Scientist: The target is a DUF4384 domain-containing protein from Thermaceae, possibly just one domain of it: MRRWFPLALLAVLLSSCFPVGRPGVTVGLRFGFDLSPIITRFEPDRGRGASYLVGESVRFVVSLTRAGYVTLVGIDPDGVTYEFDRIFLNPGTHLLSGPPGFRYELRPPRGIQRVRAIYTDTPHPTGFIFRGTYSSEGWDQQTSIYIQRSGSRVRDVAETFFYIR

The starting design is a 78-residue minibinder: QEEEEEEKYTLEEAVELFMIYASWYAHQTKRGIFSEDEAEEFAQEFLKSYEDWRNMTRAEIRKLLAKILKKFRKEYLQ

Predicted structure:
Amino acid sequence: MRRWFPLALLAVLLSSCFPVGRPGVTVGLRFGFDLSPIITRFEPDRGRGASYLVGESVRFVVSLTRAGYVTLVGIDPDGVTYEFDRIFLNPGTHLLSGPPGFRYELRPPRGIQRVRAIYTDTPHPTGFIFRGTYSSEGWDQQTSIYIQRSGSRVRDVAETFFYIR
Amino acid sequence: QEEEEEEKYTLEEAVELFMIYASWYAHQTKRGIFSEDEAEEFAQEFLKSYEDWRNMTRAEIRKLLAKILKKFRKEYLQ
């Protein structure tokens, strides 16, 4: 009987709020790495939380305080994860729309599209590509694996979102 | 808008970026199941056919991979 209070403790633990709405504050705990404030801006070109139609293209504003390697990873409305670009960027503000002949074209499913930018001071790792379907915890674990494989000493993670309608 | 970079891609890095683009394209357009081994081999052979690809910047390689993807789409994806 005394050993059978796990449901109450589990319910309390499950009801605990992670500070999910403040990227960067808890990121070290989520990923197992100290983060540096390298990505100072990351948003879709119409602004965070903007709406786009299926068939339109999104561009991303990314600001870095130092040069390095960035990967872009999306979580679509169904929880499916896709890496969609890898690029080297100098310090400053960039408008990313893909290489010539590419567009970040938006397709179903409709709903909230989340995007994560991952900065490392070391080159993008080989032998690892973001893909699959993940829970929030699984998604953070994949980010941790990416950072670990990069061998980086300086890293940052930023998140943004928009709606596909 | 791509940045120039002094370090060059290795063959493995360039092929992996191509695989990212191919996987993303196939999923986003709901086109096609493709053999990852065939896509990897295609990218390697196409890159090696360019005499000076190893001297290209990362920005130039990204542009070249977009051209390679267009050819791969026509040959291996609906």
């Amino acid at each position: 009987m005394r050993r059978w209070f796990p449901l109450a403790l589990l319910a309390v633990l499950l009801s605990s709020c992670f500070p999910v709405g403040r990227p960067g504050v808890t990121v070290g705990l989520r990923f197992g790495f100290d983060l540096s404030p390298i990505i100072t801006r990351f948003e879709p070109d119409r602004g965070r939380g903007a709406s786009y139609l299926v068939g339109e293209s999104v561009r991303f504003v990314v600001s870095l305080t130092r040069a390095g390697y960035v990967t872009l990873v999306g979580i679509d409305p169904d929880g499916v994860t896709y890496e969609f670009d890898r690029i080297f960027l100098n310090p400053g503000t960039h408008l990313l729309s893909g290489p010539p002949g590419f567009r970040y074209e938006l397709r179903p499913p409709r709903g909230i599209q989340r995007v994560r930018a991952i900065y490392t001071d070391t080159p993008h790792p080989t032998g690892f590509i973001f893909r699959g379907t993940y829970s929030s915890e699984g998604w953070d674990q994949q980010t941790s694996i990416y950072i670990q494989r990069s061998g980086s000493r300086v890293r940052d993670v930023a998140e943004t979102f928009f709606y596909i309608r | 808008q791509e940045e120039e970079e002094e370090e060059k891609y290795t063959l493995e890095e360039a092929v992996e970026l191509f695989m990212i683009y191919a996987s993303w394209y196939a999923h986003q357009t709901k086109r096609g199941i493709f053999s990852e081994d065939e896509a990897e081999e295609f990218a390697q052979e196409f890159l090696k056919s360019y005499e000076d690809w190893r001297n290209m910047t990362r920005a130039e390689i990204r542009k070249l991979l977009a051209k390679i993807l267009k050819k791969f789409r026509k040959e291996y994806l609906q």

Where does it sit?

Colleague: Against the target's strand running from Tyr82 to Phe88, nearby Tyr69, and the loops spanning Gly98 to Arg107 and Pro123 to Arg131. The site mixes aromatic rings and prolines with charged residues such as Asp85 and Arg86. The binder approaches mainly with its first and third helices. Every structure and binding outcome we discuss is a computational prediction, not a measurement.

Scientist: The first step changes the binder's Gln1 to His and His27 to Phe. What happens?

Colleague: It ranks far lower than the start, with no reliable pose. Gln1 has no stable contact, whereas His27, in the first helix, packs against and hydrogen-bonds to the target's Tyr82. Phenylalanine cannot make that bond, a possible cause, though the edits aren't separated.

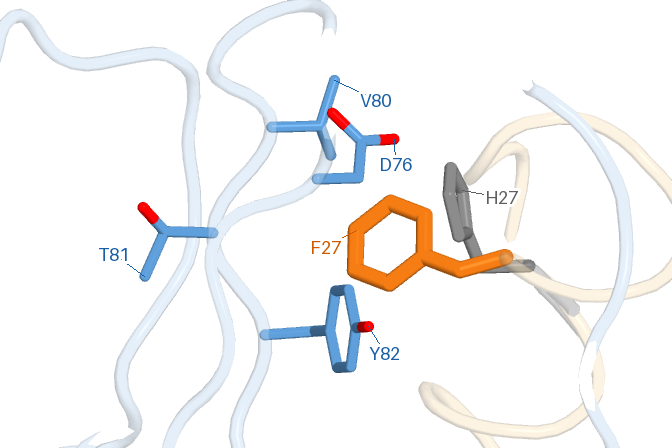
His27 to Phe near the target's Val80 and Tyr82, with the old side chain gray, the new one orange and target residues blue. Dashes in these pictures mark polar contacts in a single prediction; a bond that most other predictions lack is treated as absent in the text.

Scientist: What about Gln1 to Lys, Glu16 to Asp and Tyr21 to Ile?

Colleague: They are expected to reduce affinity sharply, and the model cannot place the binder confidently. In the first helix, Glu16 reaches the target's Gly127 backbone, while Tyr21 hydrogen-bonds to its Asp85 and lies against Pro99 and Phe102. Aspartate is shorter and isoleucine has no side-chain donor, so either could matter.

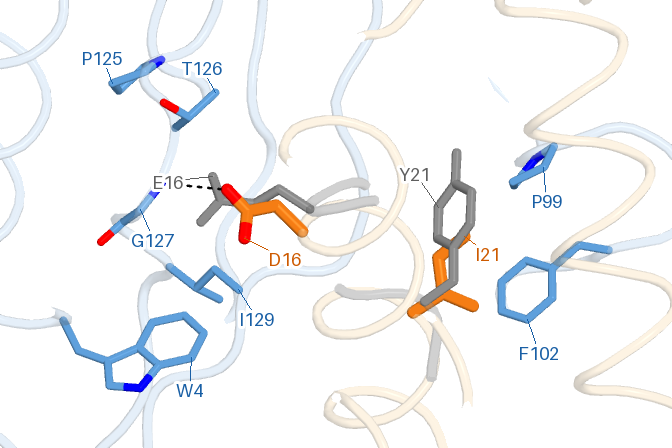
Glu16 to Asp and Tyr21 to Ile, with the target's Pro99, Phe102, Thr126 and Gly127.

Scientist: And Glu3 to Tyr with Glu5 to Trp, in the N-terminal tail?

Colleague: Far lower again, without a dependable pose. Glu3 only grazes the target's Phe88, but Glu5 packs there and hydrogen-bonds to its Tyr69. A bulky indole may fit that spot poorly.

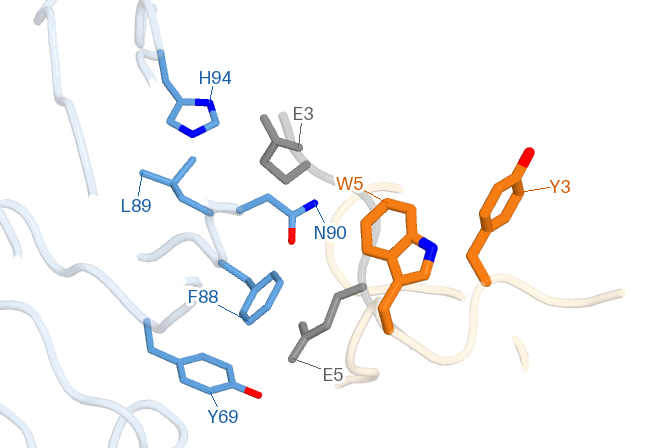
Glu3 to Tyr and Glu5 to Trp, overlaid on the earlier pose near the target's Tyr69 and Phe88.

Scientist: Next are Glu2 to Arg, Glu16 to Lys and Tyr21 to Phe.

Colleague: That variant also ranks much lower, its placement uncertain. Glu2 has no lasting contact to lose. Phe21 lacks the hydroxyl that bonds to the target's Asp85, and Lys16 brings positive charge near its Arg86. Both are plausible liabilities.

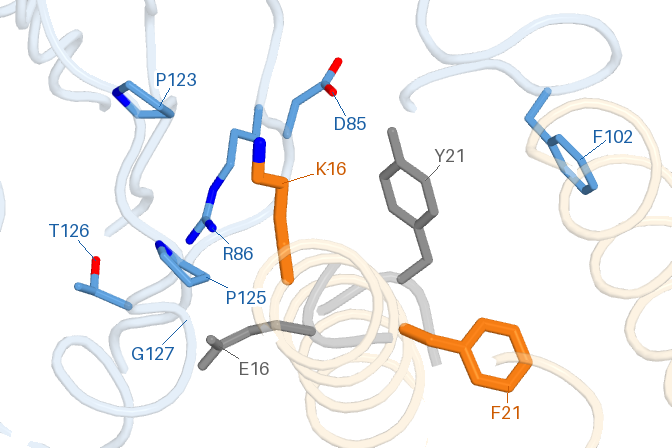
Glu16 to Lys and Tyr21 to Phe, with the target's Asp85, Arg86 and Thr126.

Scientist: How do Glu4 to Asn and Arg62 to Lys fare?

Colleague: They rank lower. Position 4 is marginal either way. Arg62, in the third helix, forms a salt bridge with the target's Asp85, bonds to its Arg86 backbone and packs against Ile87 and Pro99. Lysine keeps the charge yet loses these interactions, suggesting that arginine's broad guanidinium group matters.

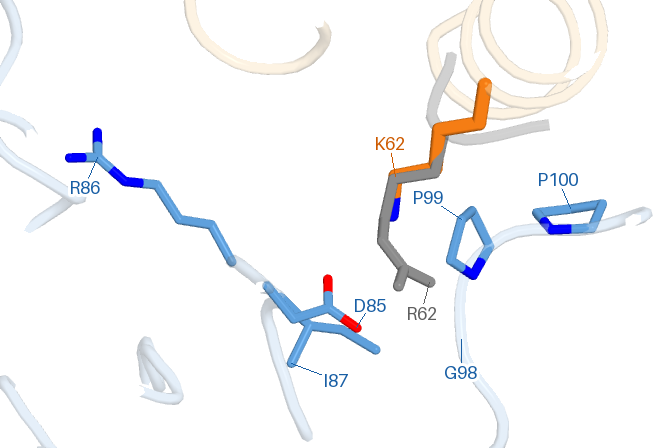
Arg62 to Lys beside the target's Asp85, Arg86 and Ile87.

Scientist: Then Glu16 to Gln and Arg58 to Gln?

Colleague: This pair is expected to enhance affinity and becomes the incumbent, our best design so far. Gln16 preserves glutamate's contacts. Gln58, in the third helix, leaves the target's Tyr69 to pack on Ile87 and Phe88 and hydrogen-bond to the Phe88 backbone. That new attachment to the strand may explain the gain.

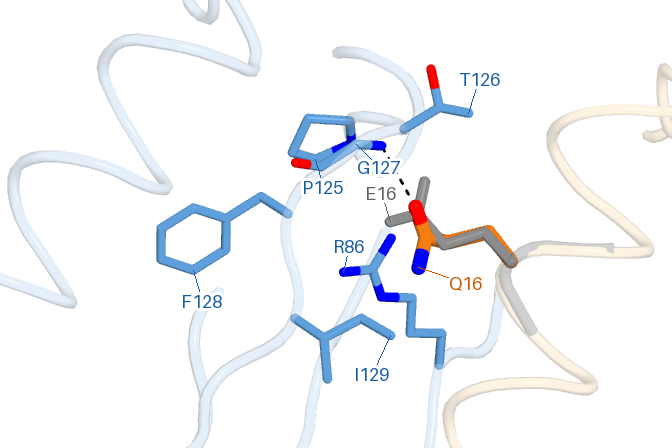
Glu16 to Gln among the target's Thr126, Gly127 and Ile129.

Scientist: On that background, what of Glu7 to Tyr, Tyr21 to Trp and Lys30 to Arg?

Colleague: The trio ranks higher, and all are carried forward. Tyr7, in the tail, gives up a hydrogen bond but lays a ring against the target's Tyr69 and Phe88. Trp21 loses the target's Phe102 but retains Pro99 and the Asp85 bond, since indole is also a donor. Arg30, in a loop, newly reaches the target's Pro108 backbone. Their individual shares are unknown.

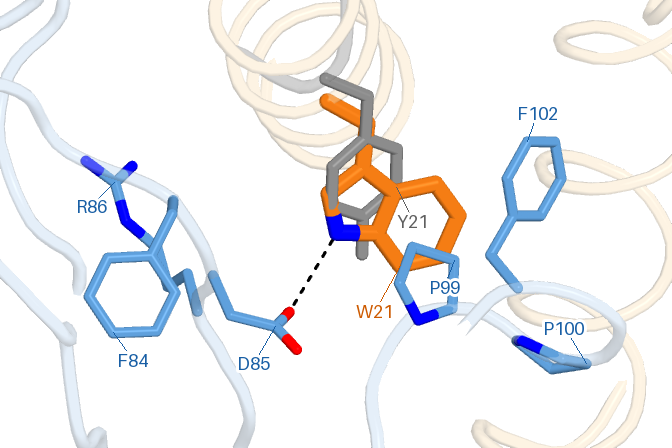
Tyr21 to Trp with the target's Asp85, Pro99 and Phe102.

Scientist: Now Glu3 to Tyr and Ser35 to Thr.

Colleague: It ranks about level, so the incumbent stays. Tyr3 leaves the target's Phe88 and just brushes Asn90; loop position 35 makes no steady contact either way. Tolerance of Tyr3 here casts suspicion on Trp5 earlier, although the background differs.

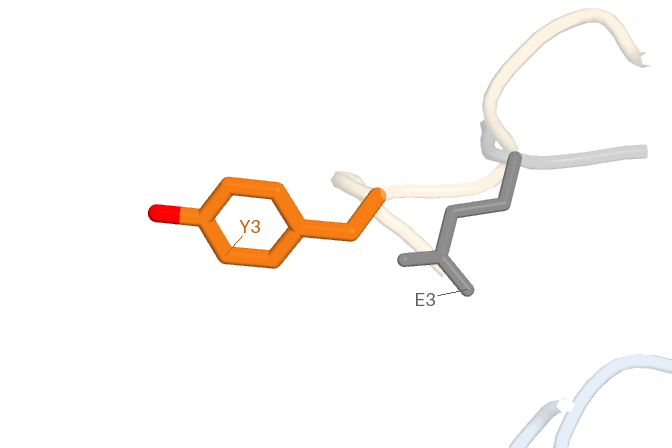
Glu3 to Tyr, with the old binder overlaid on the new pose and no target residue close enough to draw.

Scientist: What comes of Glu4 to Lys, Arg62 to Lys and Leu69 to Ile?

Colleague: A large reduction in affinity is expected. The incumbent's Glu4 packs along the target's Phe88 to Asn90 and hydrogen-bonds to Asn90; Lys4 lets go. The binder's Ile69 still meets the target's Phe102. Lys62 again loses the Asp85 salt bridge and the backbone bond, making it the recurring suspect.

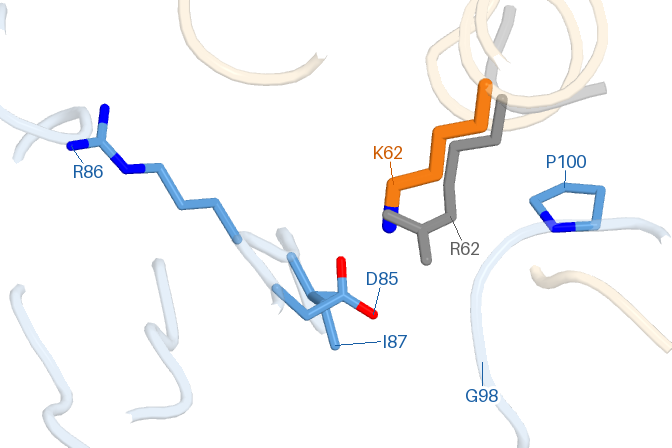
Arg62 to Lys near the target's Asp85, Arg86 and Pro100.

Scientist: And Glu3 to Tyr, Ile20 to Val and Lys70 to Arg?

Colleague: The ranking hardly moves, and they aren't kept. Tyr3 disengages. Val20, in the first helix, covers the same target residues as isoleucine, Glu83, Phe84, Arg86 and Ile129, and adds Asp85, so a smaller branched hydrophobe seems adequate. Arg70, like lysine, rests on the target's Phe102.

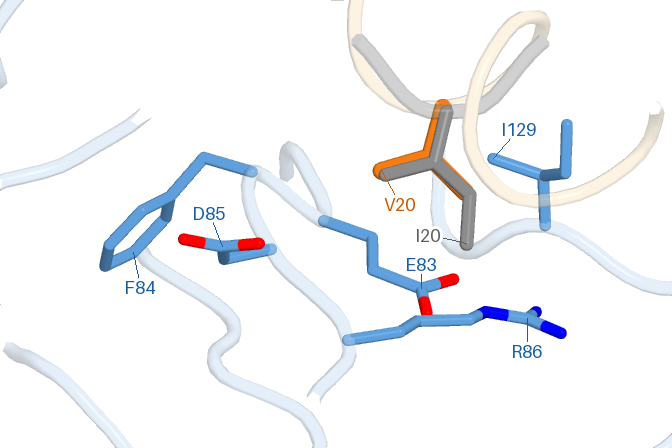
Ile20 to Val against the target's Phe84, Arg86 and Ile129.

Scientist: Suppose we take Glu3 to Gln, Glu4 to Asp and Lys70 to Asn.

Colleague: Expected affinity is essentially unchanged, so the incumbent remains. Asn70 still touches the target's Phe102. Gln3 leaves Phe88, and the shorter Asp4 loses the Asn90 hydrogen bonds, suggesting that these tail contacts contribute little.

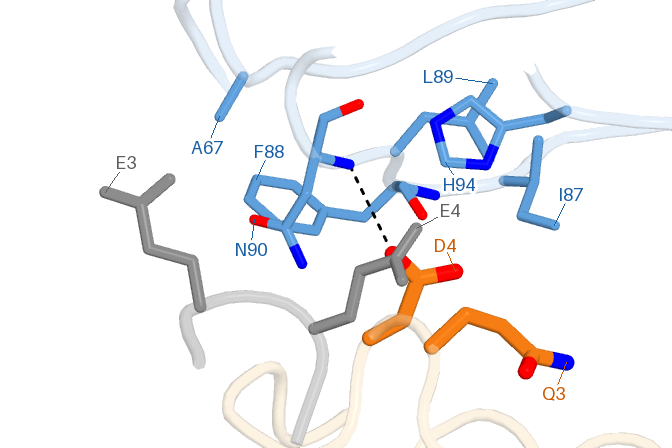
Glu4 to Asp and Glu3 to Gln near the target's Phe88, Leu89 and Asn90.

Scientist: How about Glu4 to Gly, Arg62 to Glu and Ala66 to Glu?

Colleague: It ranks far lower, and no trustworthy pose emerges. Glu62 would put negative charge beside the target's Asp85. Ala66, a helical turn further on, sits against the target's Pro100 and Phe102, where a larger, charged group probably fits badly.

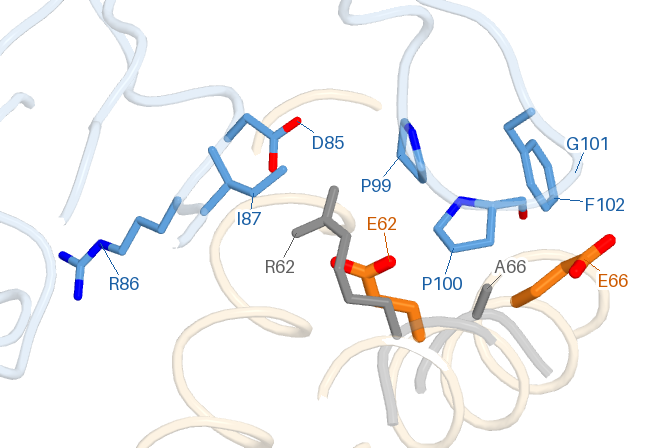
Arg62 to Glu and Ala66 to Glu, with the target's Asp85, Pro100 and Phe102.

Scientist: What about Glu4 to Gly with Gln16 back to Glu?

Colleague: Neither higher nor lower to speak of, and it isn't adopted. Gly4 barely reaches the target, while Glu16 gains a salt bridge with the target's Arg86 and a bond to its Gly127 backbone. These changes could offset each other, but the result hints that Gln58 mattered more than Gln16 earlier.

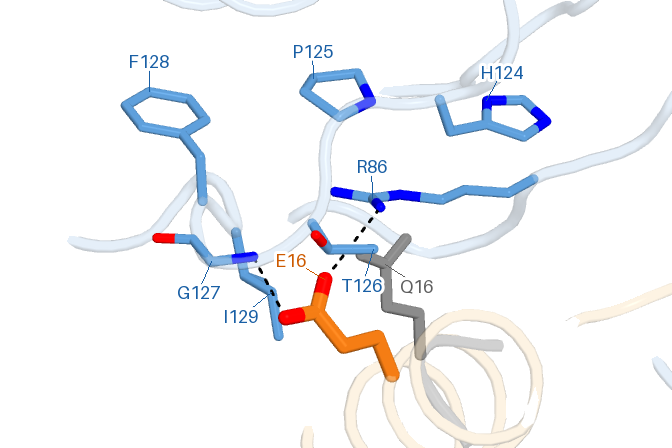
Gln16 to Glu beside the target's Arg86, Thr126 and Gly127.

Scientist: Next, Glu4 to Arg and Glu12 to Asp.

Colleague: Again the rank is similar and the incumbent holds. Asp12, in the first helix, keeps packing on the target's Thr126. Arg4 detaches without evident cost, further suggesting that position 4 is permissive.

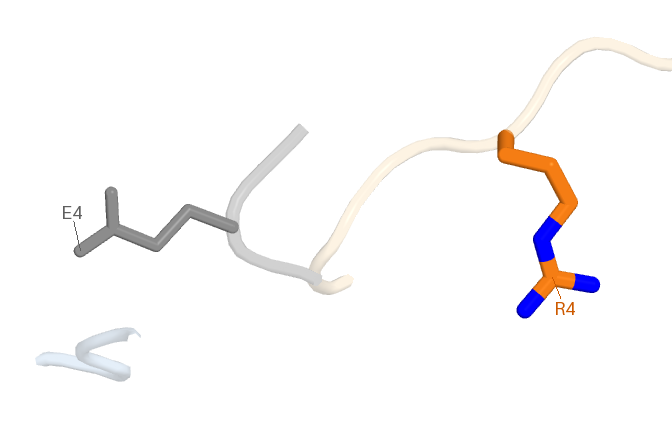
Glu4 to Arg, with the old binder superposed on the new pose and no target residue near enough to show.

Scientist: And Glu4 to Ile, Arg30 to Asn and Leu69 to Ile?

Colleague: Those are expected to reduce affinity. Ile4 only skims the target's Asn90, and the short Asn30 loses the bond to its Pro108 backbone. Ile69 keeps the Phe102 contact, though beta-branched residues suit helices less well than leucine. The edit at either 30 or 69 could be responsible.

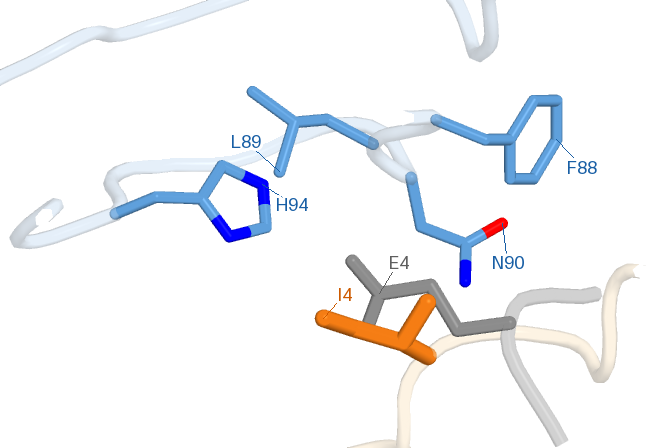
Glu4 to Ile near the target's Phe88, Leu89 and Asn90.

Scientist: What follows from Gln16 to Asp, Arg62 to Trp and Ala66 to Ile?

Colleague: The design ranks much lower, and the pose shifts. Asp16 pairs with the target's Arg86, but Trp62 abandons Asp85 for the loop from Pro99 to Phe102. Ile66 loses alanine's contacts, and Gln58 its backbone bond. Added bulk seems to displace the third helix.

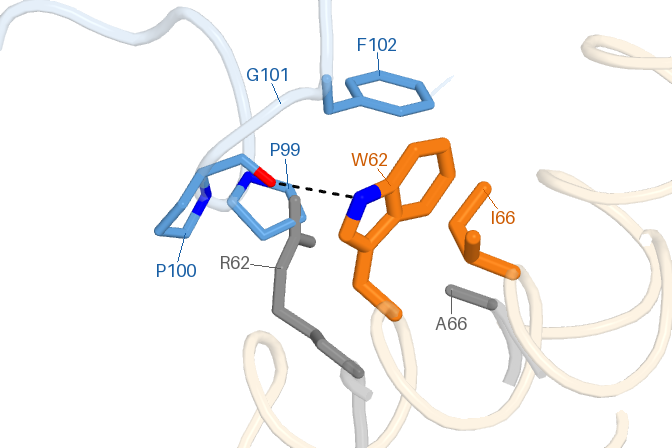
Arg62 to Trp and Ala66 to Ile by the target's Pro99 to Phe102, with the old binder overlaid on the new pose.

Scientist: Then Met19 to Ile, Trp24 to Phe and Thr57 to Asn?

Colleague: Together they are expected to enhance affinity, giving a new incumbent. In the first helix, Ile19 packs on the target's Ile129, which methionine only grazes. Phe24 keeps tryptophan's partners on the target, Tyr82, Phe84 and Tyr104. The binder's Tyr25 now reaches the target's Pro99 and Arg103 backbone, perhaps because the smaller ring lets the helix settle. Asn57, in a loop, makes no steady contact. No edit is isolated.

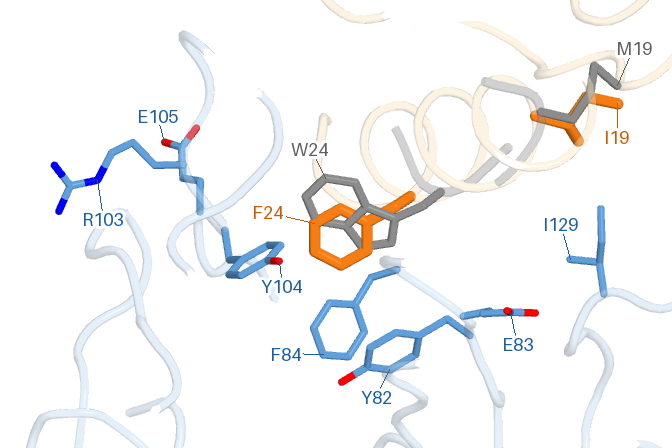
Trp24 to Phe and Met19 to Ile, with the target's Tyr82, Phe84, Tyr104 and Ile129.

Scientist: And Glu4 to Gly with Gln28 to Val?

Colleague: It ranks about the same and isn't kept. Glu4 has no stable contact in this incumbent. Val28, in the first helix, loses most of glutamine's packing and its backbone hydrogen bond with the target's Arg107, so that contact appears dispensable.

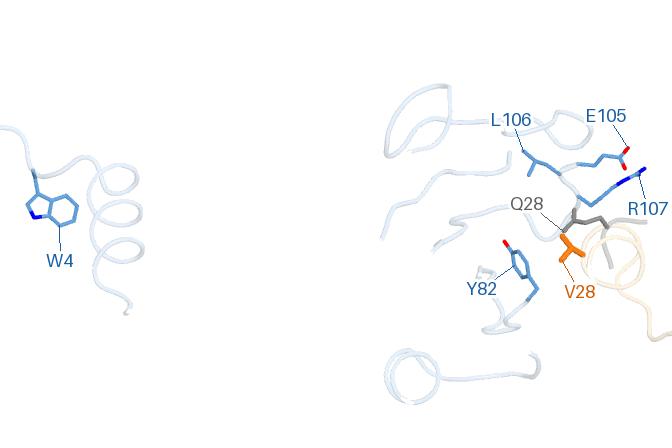
Gln28 to Val near the target's Glu105, Leu106 and Arg107.

Scientist: Which design comes out best?

Colleague: The one carrying Tyr7, Gln16, Ile19, Trp21, Phe24, Arg30, Asn57 and Gln58. It ranks far higher than the start, with a confidently predicted interface: QEEEEEYKYTLEEAVQLFIIWASFYAHQTRRGIFSEDEAEEFAQEFLKSYEDWRNMNQAEIRKLLAKILKKFRKEYLQ

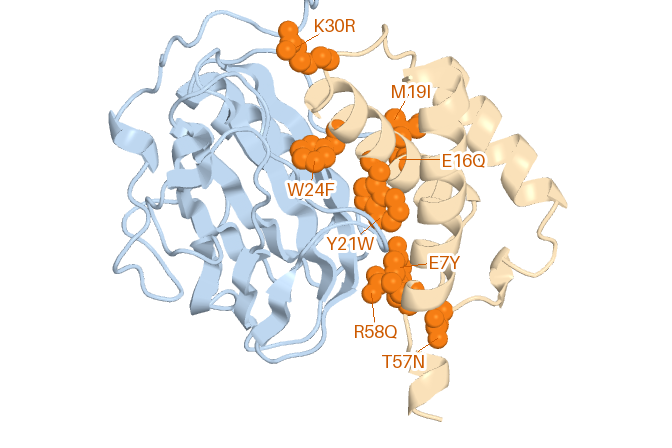
The final complex, with the target pale blue, the binder pale orange and side chains differing from the start as orange spheres.

Scientist: So what does this target want from a binder?

Colleague: The predictions favor hydrogen-bond donors around its Asp85: arginine at binder position 62, which also grips the strand's backbone, and a donor-bearing ring at 21, tryptophan or tyrosine. Gln58 adds a backbone bond at the target's Phe88.

Around that polar centre, they favor close hydrophobic packing. The binder's Ile19 meets the target's Ile129, isoleucine or valine at 20 covers the strand, Phe24 sits among the target's aromatics, and Tyr7 lies on its Tyr69 and Phe88. Tyr25, a small Ala66 and the binder's Leu69 line the target's loop around Pro100 and Phe102. Position 16 accepts glutamine or glutamate, and the binder's Glu36 pairs with the target's Arg131. Positions 3 and 4 seem to offer little.

The predictions argue against replacing Arg62, even with lysine, enlarging Ala66, or removing the donor at 21. They also counsel caution with Trp5, Phe27, and Asn30 combined with Ile69. Because every step combines edits, each of these preferences remains an inference.